Mutating a helical minibinder against the glycine cleavage system transcriptional repressor

The surface that the binder covers on the glycine cleavage system transcriptional repressor consists of β-strands, their adjoining loops and a short stretch of helix. It mixes nonpolar side chains with acidic ones and exposed backbone. The structures described here are models, and every effect on binding is a prediction drawn from them, not a measurement.

The target sequence is: MQQLVLTVLGQDRPGLVEELSSVILDHHGNWLASNLSHLAGKFAGIVQVEVAEEHLKELQDALQQSPHLEIRIESGDKLANDTPECLNLAITGNDRPGIVQELAAVIRHKGANITHLTSKQQSAPNWGSPLFSAVATVTLPAGMQRDVVIDALESITPDVIVDIES

The 90-residue starting binder is: SEVILSPEEREEVKEEIGEIFRRILELLGLNEDNIYKMPGGELFERFVKKEKARFKGKSDEEISAEELLELLTRMRIAEAAIQRKIEAAQ

Backbone model:
């Protein structure tokens, strides 16, 4: 069995997941995992597929014929059985240039790793600046208390509040 | 570099902080006994505990204009974070 990672990009339109999954199924691929999103009028993400070696070229050729998606295909690693301890952080603050870089730098400096991040700017009708909000999944070094990362994030800037999301 | 508030501006900032506090209590359905049952209640409790620690041992006159404006900023963000938590629970 061969492990593949697909990166996909296209204009957002109805039926993209159905089309992609049909191609994979019809060509003997097994859809193992995915992370796909609509953002700013685009559809994009990654898909992990498993396929027997004898069907690999057939699947690759079919994926390259997609009329609506640009697809890059790379070899993948098997999923790890070990899941490191992780923490979901809800981050709220005033939006400004560099806010994502500042937060990411603090997390990296503490030895933590961001494995998933969603963020957006939204209105703050009670005052004049836009609101930044994000949810970050981070893995912590062994033995680190979660408050260490939260306090570090809140200490860098006075306009950020961090909470743990369930 | 230096933050200066007139006495009138200082009172306006304190009044706004108080109004935000009251709005947060309304969001949490508080007049008190069930704060820990509401989405956002634990967040607000942690926030208040942290702010009390920042100003421990300071009288009103000992709080700088910069500190007061930072508190106003954190209060605004706390209200937004609590509202987000409440909306996510619905």
């Amino acid at each position: 069995m061969q492990q593949l990672v697909l990166t996909v990009l296209g204009q957002d339109r109805p039926g993209l997941v159905e089309e992609l999954s049909s191609v994979i199924l019809d060509h003997h691929g097994n859809w193992l995992a995915s992370n796909l999103s609509h953002l700013a009028g685009k559809f994009a993400g990654i898909v992990q597929v498993e396929v027997a070696e004898e069907h690999l070229k057939e699947l690759q050729d079919a994926l390259q014929q997609s009329p609506h998606l640009e697809i890059r295909i790379e070899s993948g690693d098997k999923l790890a059985n070990d899941t490191p301890e992780c923490l979901n952080l809800a981050i709220t603050g005033n939006d400004r240039p560099g806010i994502v870089q500042e937060l990411a730098a603090v997390i990296r400096h503490k030895g933590a790793n961001i494995t998933h991040l969603t963020s957006k700017q939204q209105s703050a009708p009670n005052w004049g600046s836009p609101l930044f909000s994000a949810v970050a999944t981070v893995t912590l070094p062994a033995g680190m208390q979660r408050d260490v990362v939260i306090d570090a994030l809140e200490s860098i800037t006075p306009d950020v509040i961090v909470d743990i999301e369930s | 570099s230096e933050v200066i508030l007139s006495p009138e501006e200082r009172e306006e900032v304190k009044e706004e902080i108080g109004e935000i506090f009251r709005r947060i209590l309304e969001l949490l359905g508080l007049n008190e006994d069930n704060i820990y049952k509401m989405p956002g209640g634990e967040l607000f409790e942690r926030f208040v505990k942290k702010e009390k620690a920042r100003f421990k041992g300071k009288s009103d006159e000992e709080i700088s204009a910069e500190e007061l404006l930072e508190l106003l900023t954190r209060m605004r963000i706390a209200e937004a974070a609590i509202q987000r938590k409440i909306e996510a629970a619905q």

This binder meets the target mainly through its second and third helices. It serves as the first lead, and each mutant is built on the current lead and compared with it. All mutations are in the binder.

The first mutant is Glu79Ser + Lys85Arg, in the third helix. Glu79 grazes the target's Asn126, while Lys85 forms a salt bridge with target Asp163 and a hydrogen bond to the backbone of Ile164. In the models, the pair appears to be neutral and is not kept. Ser79 has no lasting contact and Arg85 reproduces the lysine's interactions, so little seems to be lost.

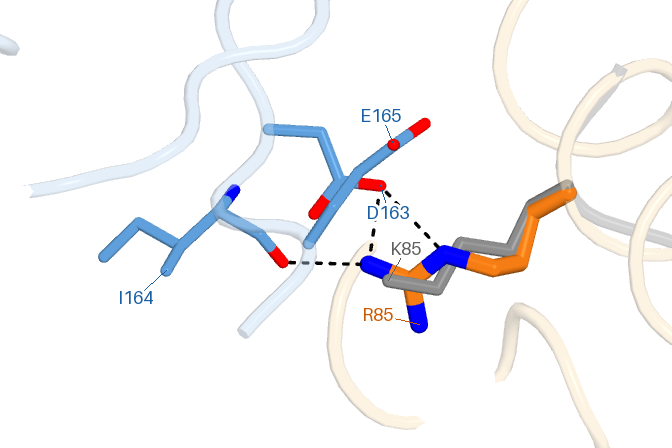
Lys85Arg is shown beside target Asp163, Ile164 and Glu165, with the old side chain gray, the new one orange and target residues blue. Each close-up shows one of several predicted models, with close polar atoms joined by dashes; the discussion ignores those that don't recur across predictions.

In Arg74Gln + Arg84Lys, the first arginine rests against target Pro158, and the second hydrogen-bonds to Thr92 and the backbone of Ile91 and Ala134. For this binder, the pair is predicted to hinder binding severely, and no reliable complex emerges. Lysine keeps the charge but lacks arginine's branched array of hydrogen-bond donors, a possible cause, although Gln74 could equally be responsible.

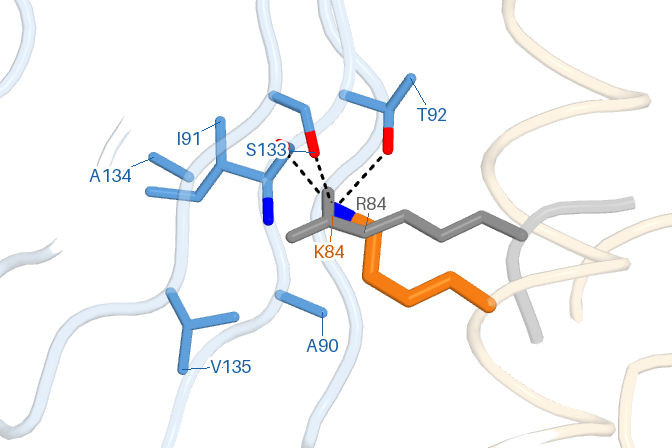
Arg84Lys is shown with target Ile91, Thr92, Ser133 and Ala134.

Arg76Ile + Arg84Phe replaces the same hydrogen-bonding Arg84 along with Arg76, which lies against the target's loop residue Trp127. What this produces is essentially unaltered predicted binding, and the lead stands. Ile76 still meets Trp127, while Phe84 settles against target Thr92, Gln122, Ser123, Ala124 and Leu131. Nonpolar contact may compensate for the lost hydrogen bonds, so arginine is not indispensable here.

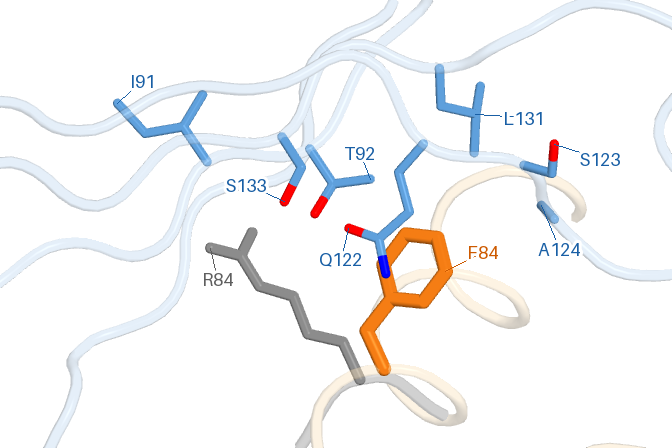
Arg84Phe is shown with target Thr92, Gln122, Ala124 and Leu131.

Lys50His + Arg74Val + Ile77Arg alters the second-helix lysine that pairs with target Asp151 and Glu154, the arginine on Pro158, and the isoleucine nestled among Thr92, Gly93, Asp159 and Ile161. It yields a binder expected to grip far less firmly than the current lead, with no dependable placement. A long, charged residue may fit poorly in the isoleucine's snug site, but the three effects cannot be separated.

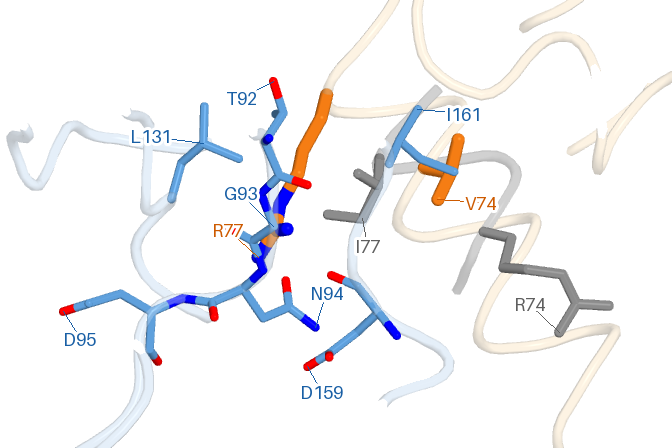
Ile77Arg and Arg74Val are laid onto the earlier design's pose, near target Thr92, Gly93, Asp159 and Ile161.

Leu43Glu + Arg76Leu + Glu79Arg changes a second-helix leucine touching target Asp163, together with the residues beside Trp127 and Asn126. If these mutations are introduced, binding is predicted to weaken greatly. The binding mode is uncertain, but repulsion between Glu43 and Asp163 is a plausible contributor.

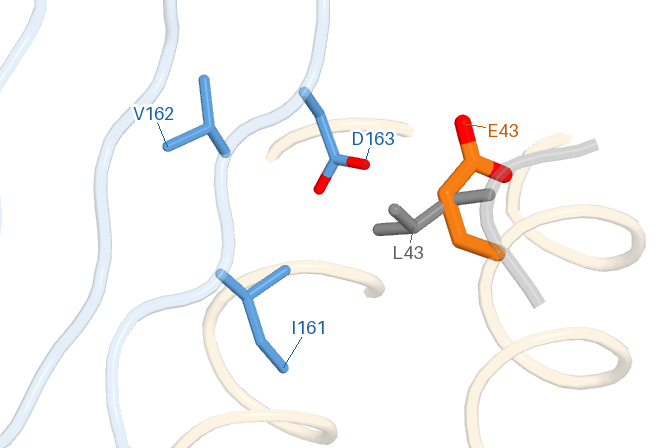
Leu43Glu is shown with target Ile161, Val162 and Asp163.

Leu43Arg + Arg46His replaces both second-helix partners of target Asp163, the leucine that touches it and the arginine that forms a salt bridge with it. Next to the current lead, this mutant is predicted to bind worse, again without a trustworthy pose. Mostly uncharged histidine would be a poor salt-bridge partner, and position 43 may prefer a nonpolar residue to either charge.

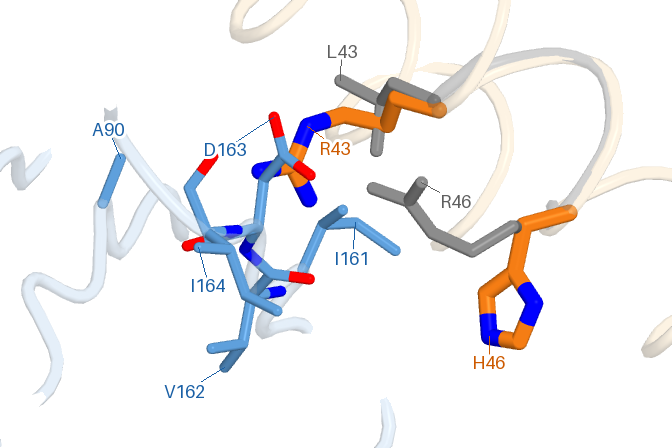
Leu43Arg and Arg46His are laid onto the earlier design's pose, near target Ile161, Val162 and Asp163.

Arg22Tyr + Lys85Arg combines a first-helix position that makes no steady contact with the lysine that holds target Asp163 and Ile164. By prediction, the pair appears to be neutral and is set aside. Tyr22 stays clear of the target and Arg85 keeps the lysine's bonds. The binder's Arg84 also reaches target Ala90, with no evident benefit.

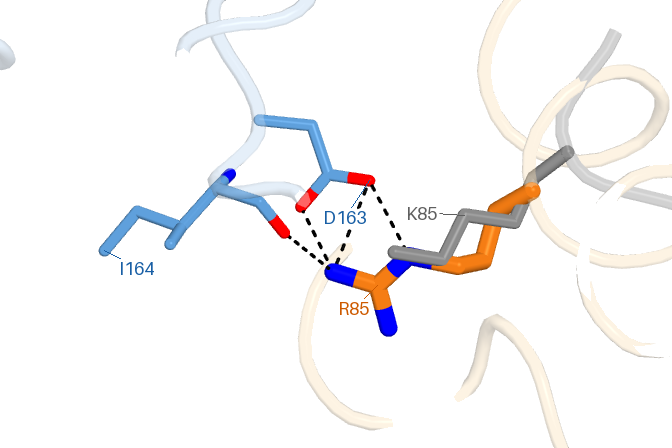
Lys85Arg is shown with target Asp163 and Ile164.

Glu70Asn + Arg84Asp + Lys85Glu alters a third-helix glutamate that brushes target Pro158, the arginine bonded around Thr92, and the lysine paired with Asp163. For this binder, the combination is computed to hinder binding greatly, leaving no credible complex. The charge reversals are likely suspects, since Asp84 cannot donate arginine's hydrogen bonds and Glu85 would face another acid.

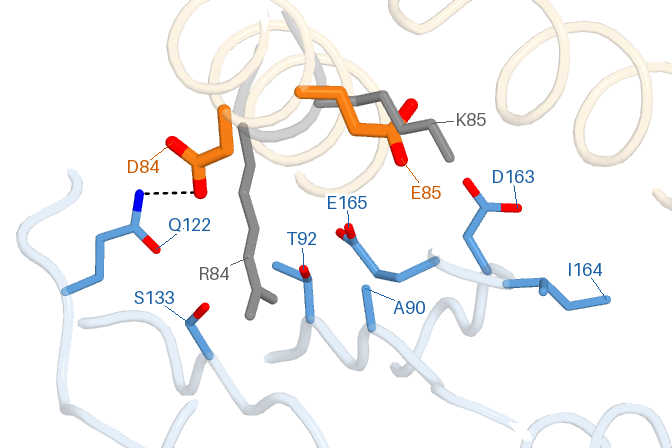
Arg84Asp and Lys85Glu are shown with target Thr92, Ser133, Asp163 and Glu165.

Arg74Leu + Arg76Lys + Ala80Asn replaces the arginines on target Pro158 and Trp127, and an alanine lightly touching Thr92, Trp127 and Leu131. What results is much weaker predicted binding, with the binder's position unresolved. Asparagine may crowd a space suited to alanine, though the loss of Arg74 is another candidate.

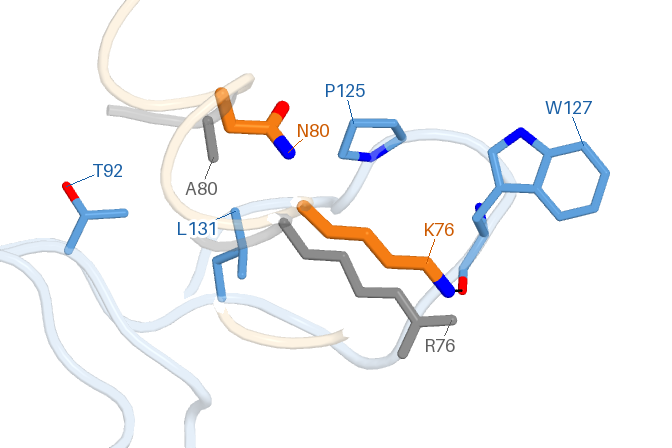
Ala80Asn and Arg76Lys are shown with target Thr92, Pro125, Trp127 and Leu131.

Lys50Leu + Glu70His + Arg74Lys changes the partner of target Asp151 and Glu154 and both residues near Pro158. It yields a binder modelled to grip far less firmly than the current lead, with no convincing pose. Leucine cannot form the lysine's salt bridges. Every mutant lacking Arg74 has also fared badly, though always with other mutations present.

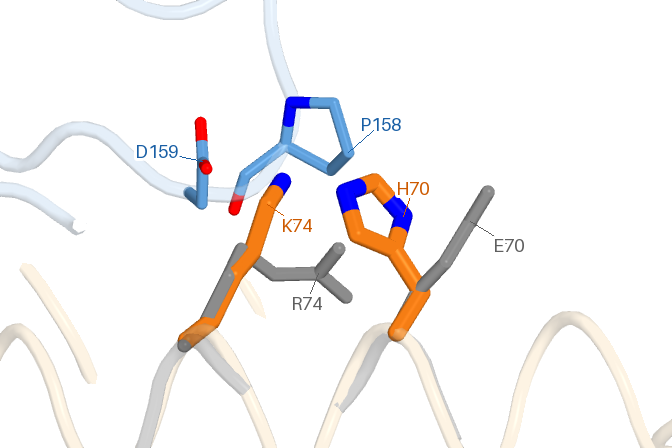
Arg74Lys and Glu70His are laid onto the earlier design's pose, near target Pro158 and Asp159.

Lys85Arg next appears alone, replacing the lysine bonded to target Asp163 and Ile164. If it is introduced, binding is expected to stay about the same, so the lead is unchanged. Arg85 keeps the salt bridge but not the backbone hydrogen bond, while the binder's Glu79 bonds to Asn126 and Arg84 touches Ala90. Either positive side chain seems to satisfy Asp163.

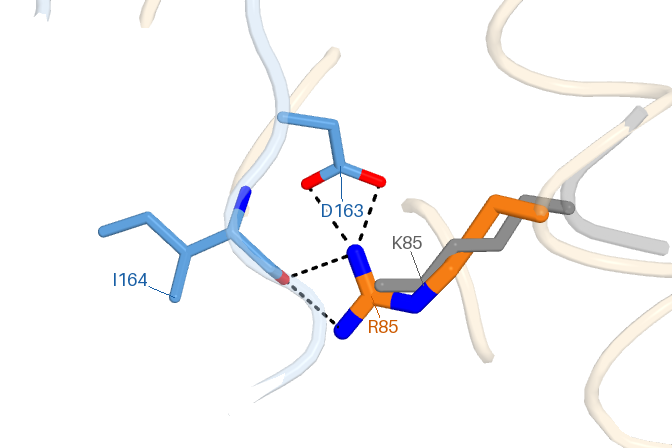
Lys85Arg is shown with target Asp163 and Ile164.

Glu32Ser + Glu79Tyr + Ala88Lys involves a loop glutamate and a third-helix alanine, neither in regular contact, and the glutamate that skims target Asn126. Next to the current lead, this mutant is predicted to bind better, and it becomes the lead. Tyr79 lies against target Trp127, now also met by the binder's Ile20 and Arg23, and Lys88 forms a salt bridge with Glu165. Ser32 makes no contact, and Lys50 loses its bridge to Asp151. Covering the tryptophan and pairing another acid could both help, but neither is tested alone.

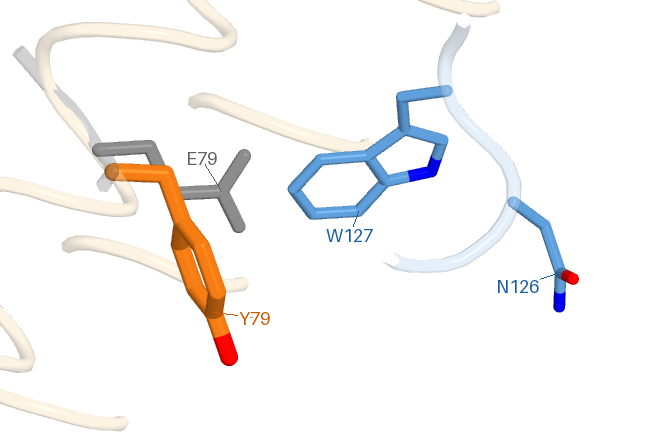
Glu79Tyr is shown with target Asn126 and Trp127.

Glu45Lys reverses a second-helix charge that has no steady target contact. In the models, it appears to be neutral and is dropped. Lys45 is likewise out of contact, suggesting that added positive charge does little without a partner.

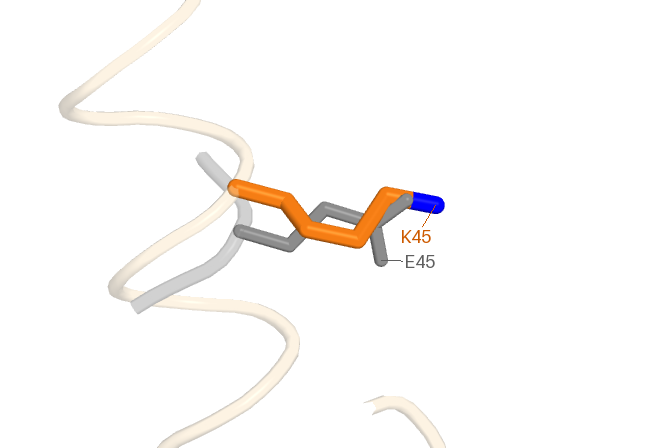
Glu45Lys is shown with no target residue close enough to be drawn.

Glu16Asp shortens a first-helix residue at the fringe of target Trp127. For this binder, it is predicted to be binding-neutral and is not retained. Asp16 loses that faint contact, which probably contributes little.

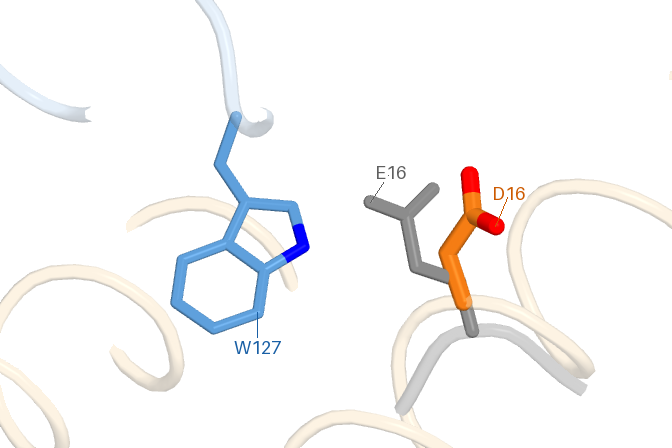
Glu16Asp is shown with target Trp127.

Leu72His + Lys85Arg changes a third-helix leucine without lasting contact and the lysine engaging target Asp163 and Ile164. What the pair produces is tighter predicted binding, and both mutations are carried forward. His72 grazes Trp127, and Arg85 retains only the salt bridge, while the binder's Ala81 gains contact with Ile161 and Arg84 with Ala90. Because Lys85Arg was neutral on the starting binder, the gain may come from His72 or from the combination in this new background.

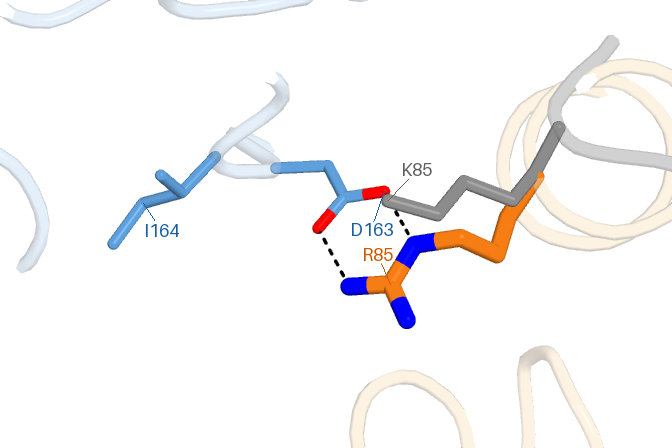
Lys85Arg is shown with target Asp163 and Ile164.

Glu70Met replaces a glutamate that, in the current lead, has no stable contact. It yields a binder predicted to grip the target more firmly, which takes over as lead. Met70 lightly touches target Asp159, and the binder's Arg74 regains contact with Pro158. Removing a negative charge near an aspartate may matter more than the methionine's own small contact.

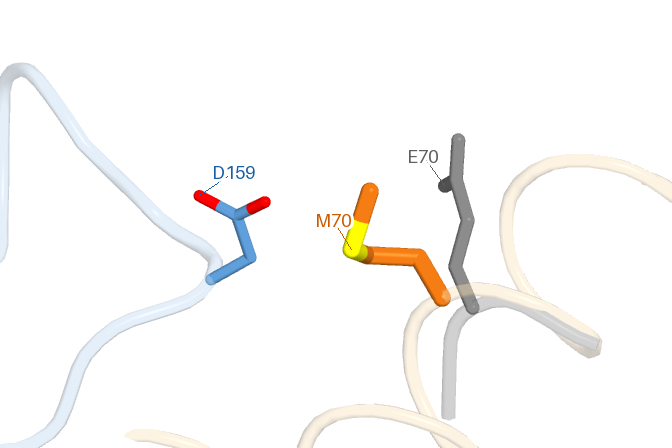
Glu70Met is shown with target Asp159.

Ile20Met alters a first-helix residue lying against target Trp127. If it is introduced, binding is expected to stay about the same, and it is not adopted. Met20 keeps the contact and the binder's Glu16 joins in, so either nonpolar side chain seems adequate.

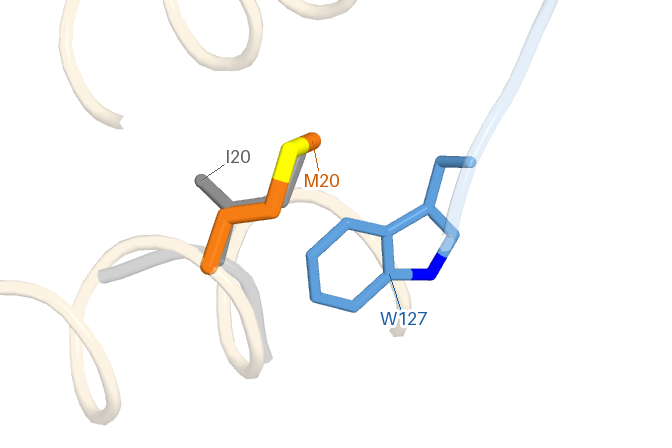
Ile20Met is shown with target Trp127.

Glu19Ala + Arg85Tyr replaces a first-helix glutamate that brushes target Trp127 and the arginine paired with Asp163. Next to the current lead, this mutant is predicted to bind far worse. Ala19 still brushes Trp127, but Tyr85 only grazes Asp163. The binder's Ala81 and Arg84 lose their contacts with Ile161 and Ala90, although Lys50 recovers its bridge to Asp151. Loss of the salt bridge to Asp163 is the likeliest cause, though a role for Ala19 cannot be excluded.

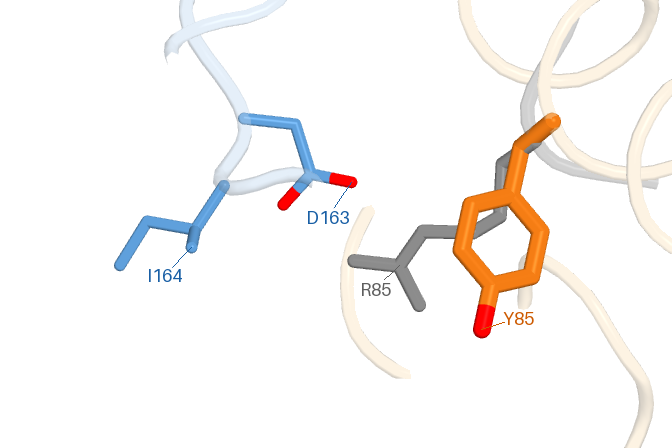
Arg85Tyr is shown with target Asp163 and Ile164.

The best design overall is therefore Glu32Ser + Glu70Met + Leu72His + Glu79Tyr + Lys85Arg + Ala88Lys. It is predicted to bind far better than the starting binder, through a confidently modelled interface.

Its sequence is: SEVILSPEEREEVKEEIGEIFRRILELLGLNSDNIYKMPGGELFERFVKKEKARFKGKSDEEISAEELLMLHTRMRIAYAAIQRRIEKAQ

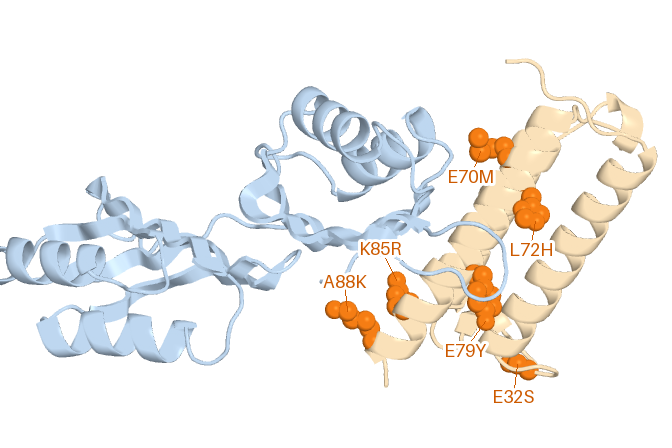
The final complex is shown with the target pale blue, the binder pale orange and side chains that differ from the start as orange spheres.

Taken together, the predictions favor a nonpolar center flanked by positive side chains. The binder's Leu43, Phe47, Ile77 and Ala81 gather on target Ile161, with Ile77 also covering Thr92 to Asn94, and Arg74 rests on Pro158. Binder position 84 suits an arginine that hydrogen-bonds to target Thr92, Ser133 and nearby backbone, although phenylalanine is tolerated alongside Ile76. Around these, the binder's Arg46 and Lys50 pair with target Glu154, arginine or lysine at 85 with Asp163, and Lys88 with Glu165. The target's Trp127 appears to welcome aromatic or aliphatic cover, supplied by Ile20, Arg23, Arg76 and Tyr79, while binder position 70 does better with methionine than glutamate.

The predictions argue against acidic binder residues facing the target's acids, charged residues at 43 or 77, a larger polar residue at 80, replacement of Arg74, and loss of positive charge at 46, 50 or 85. Most of these cautions come from mutants with several mutations, so they mark likely risks without establishing the effect of each position.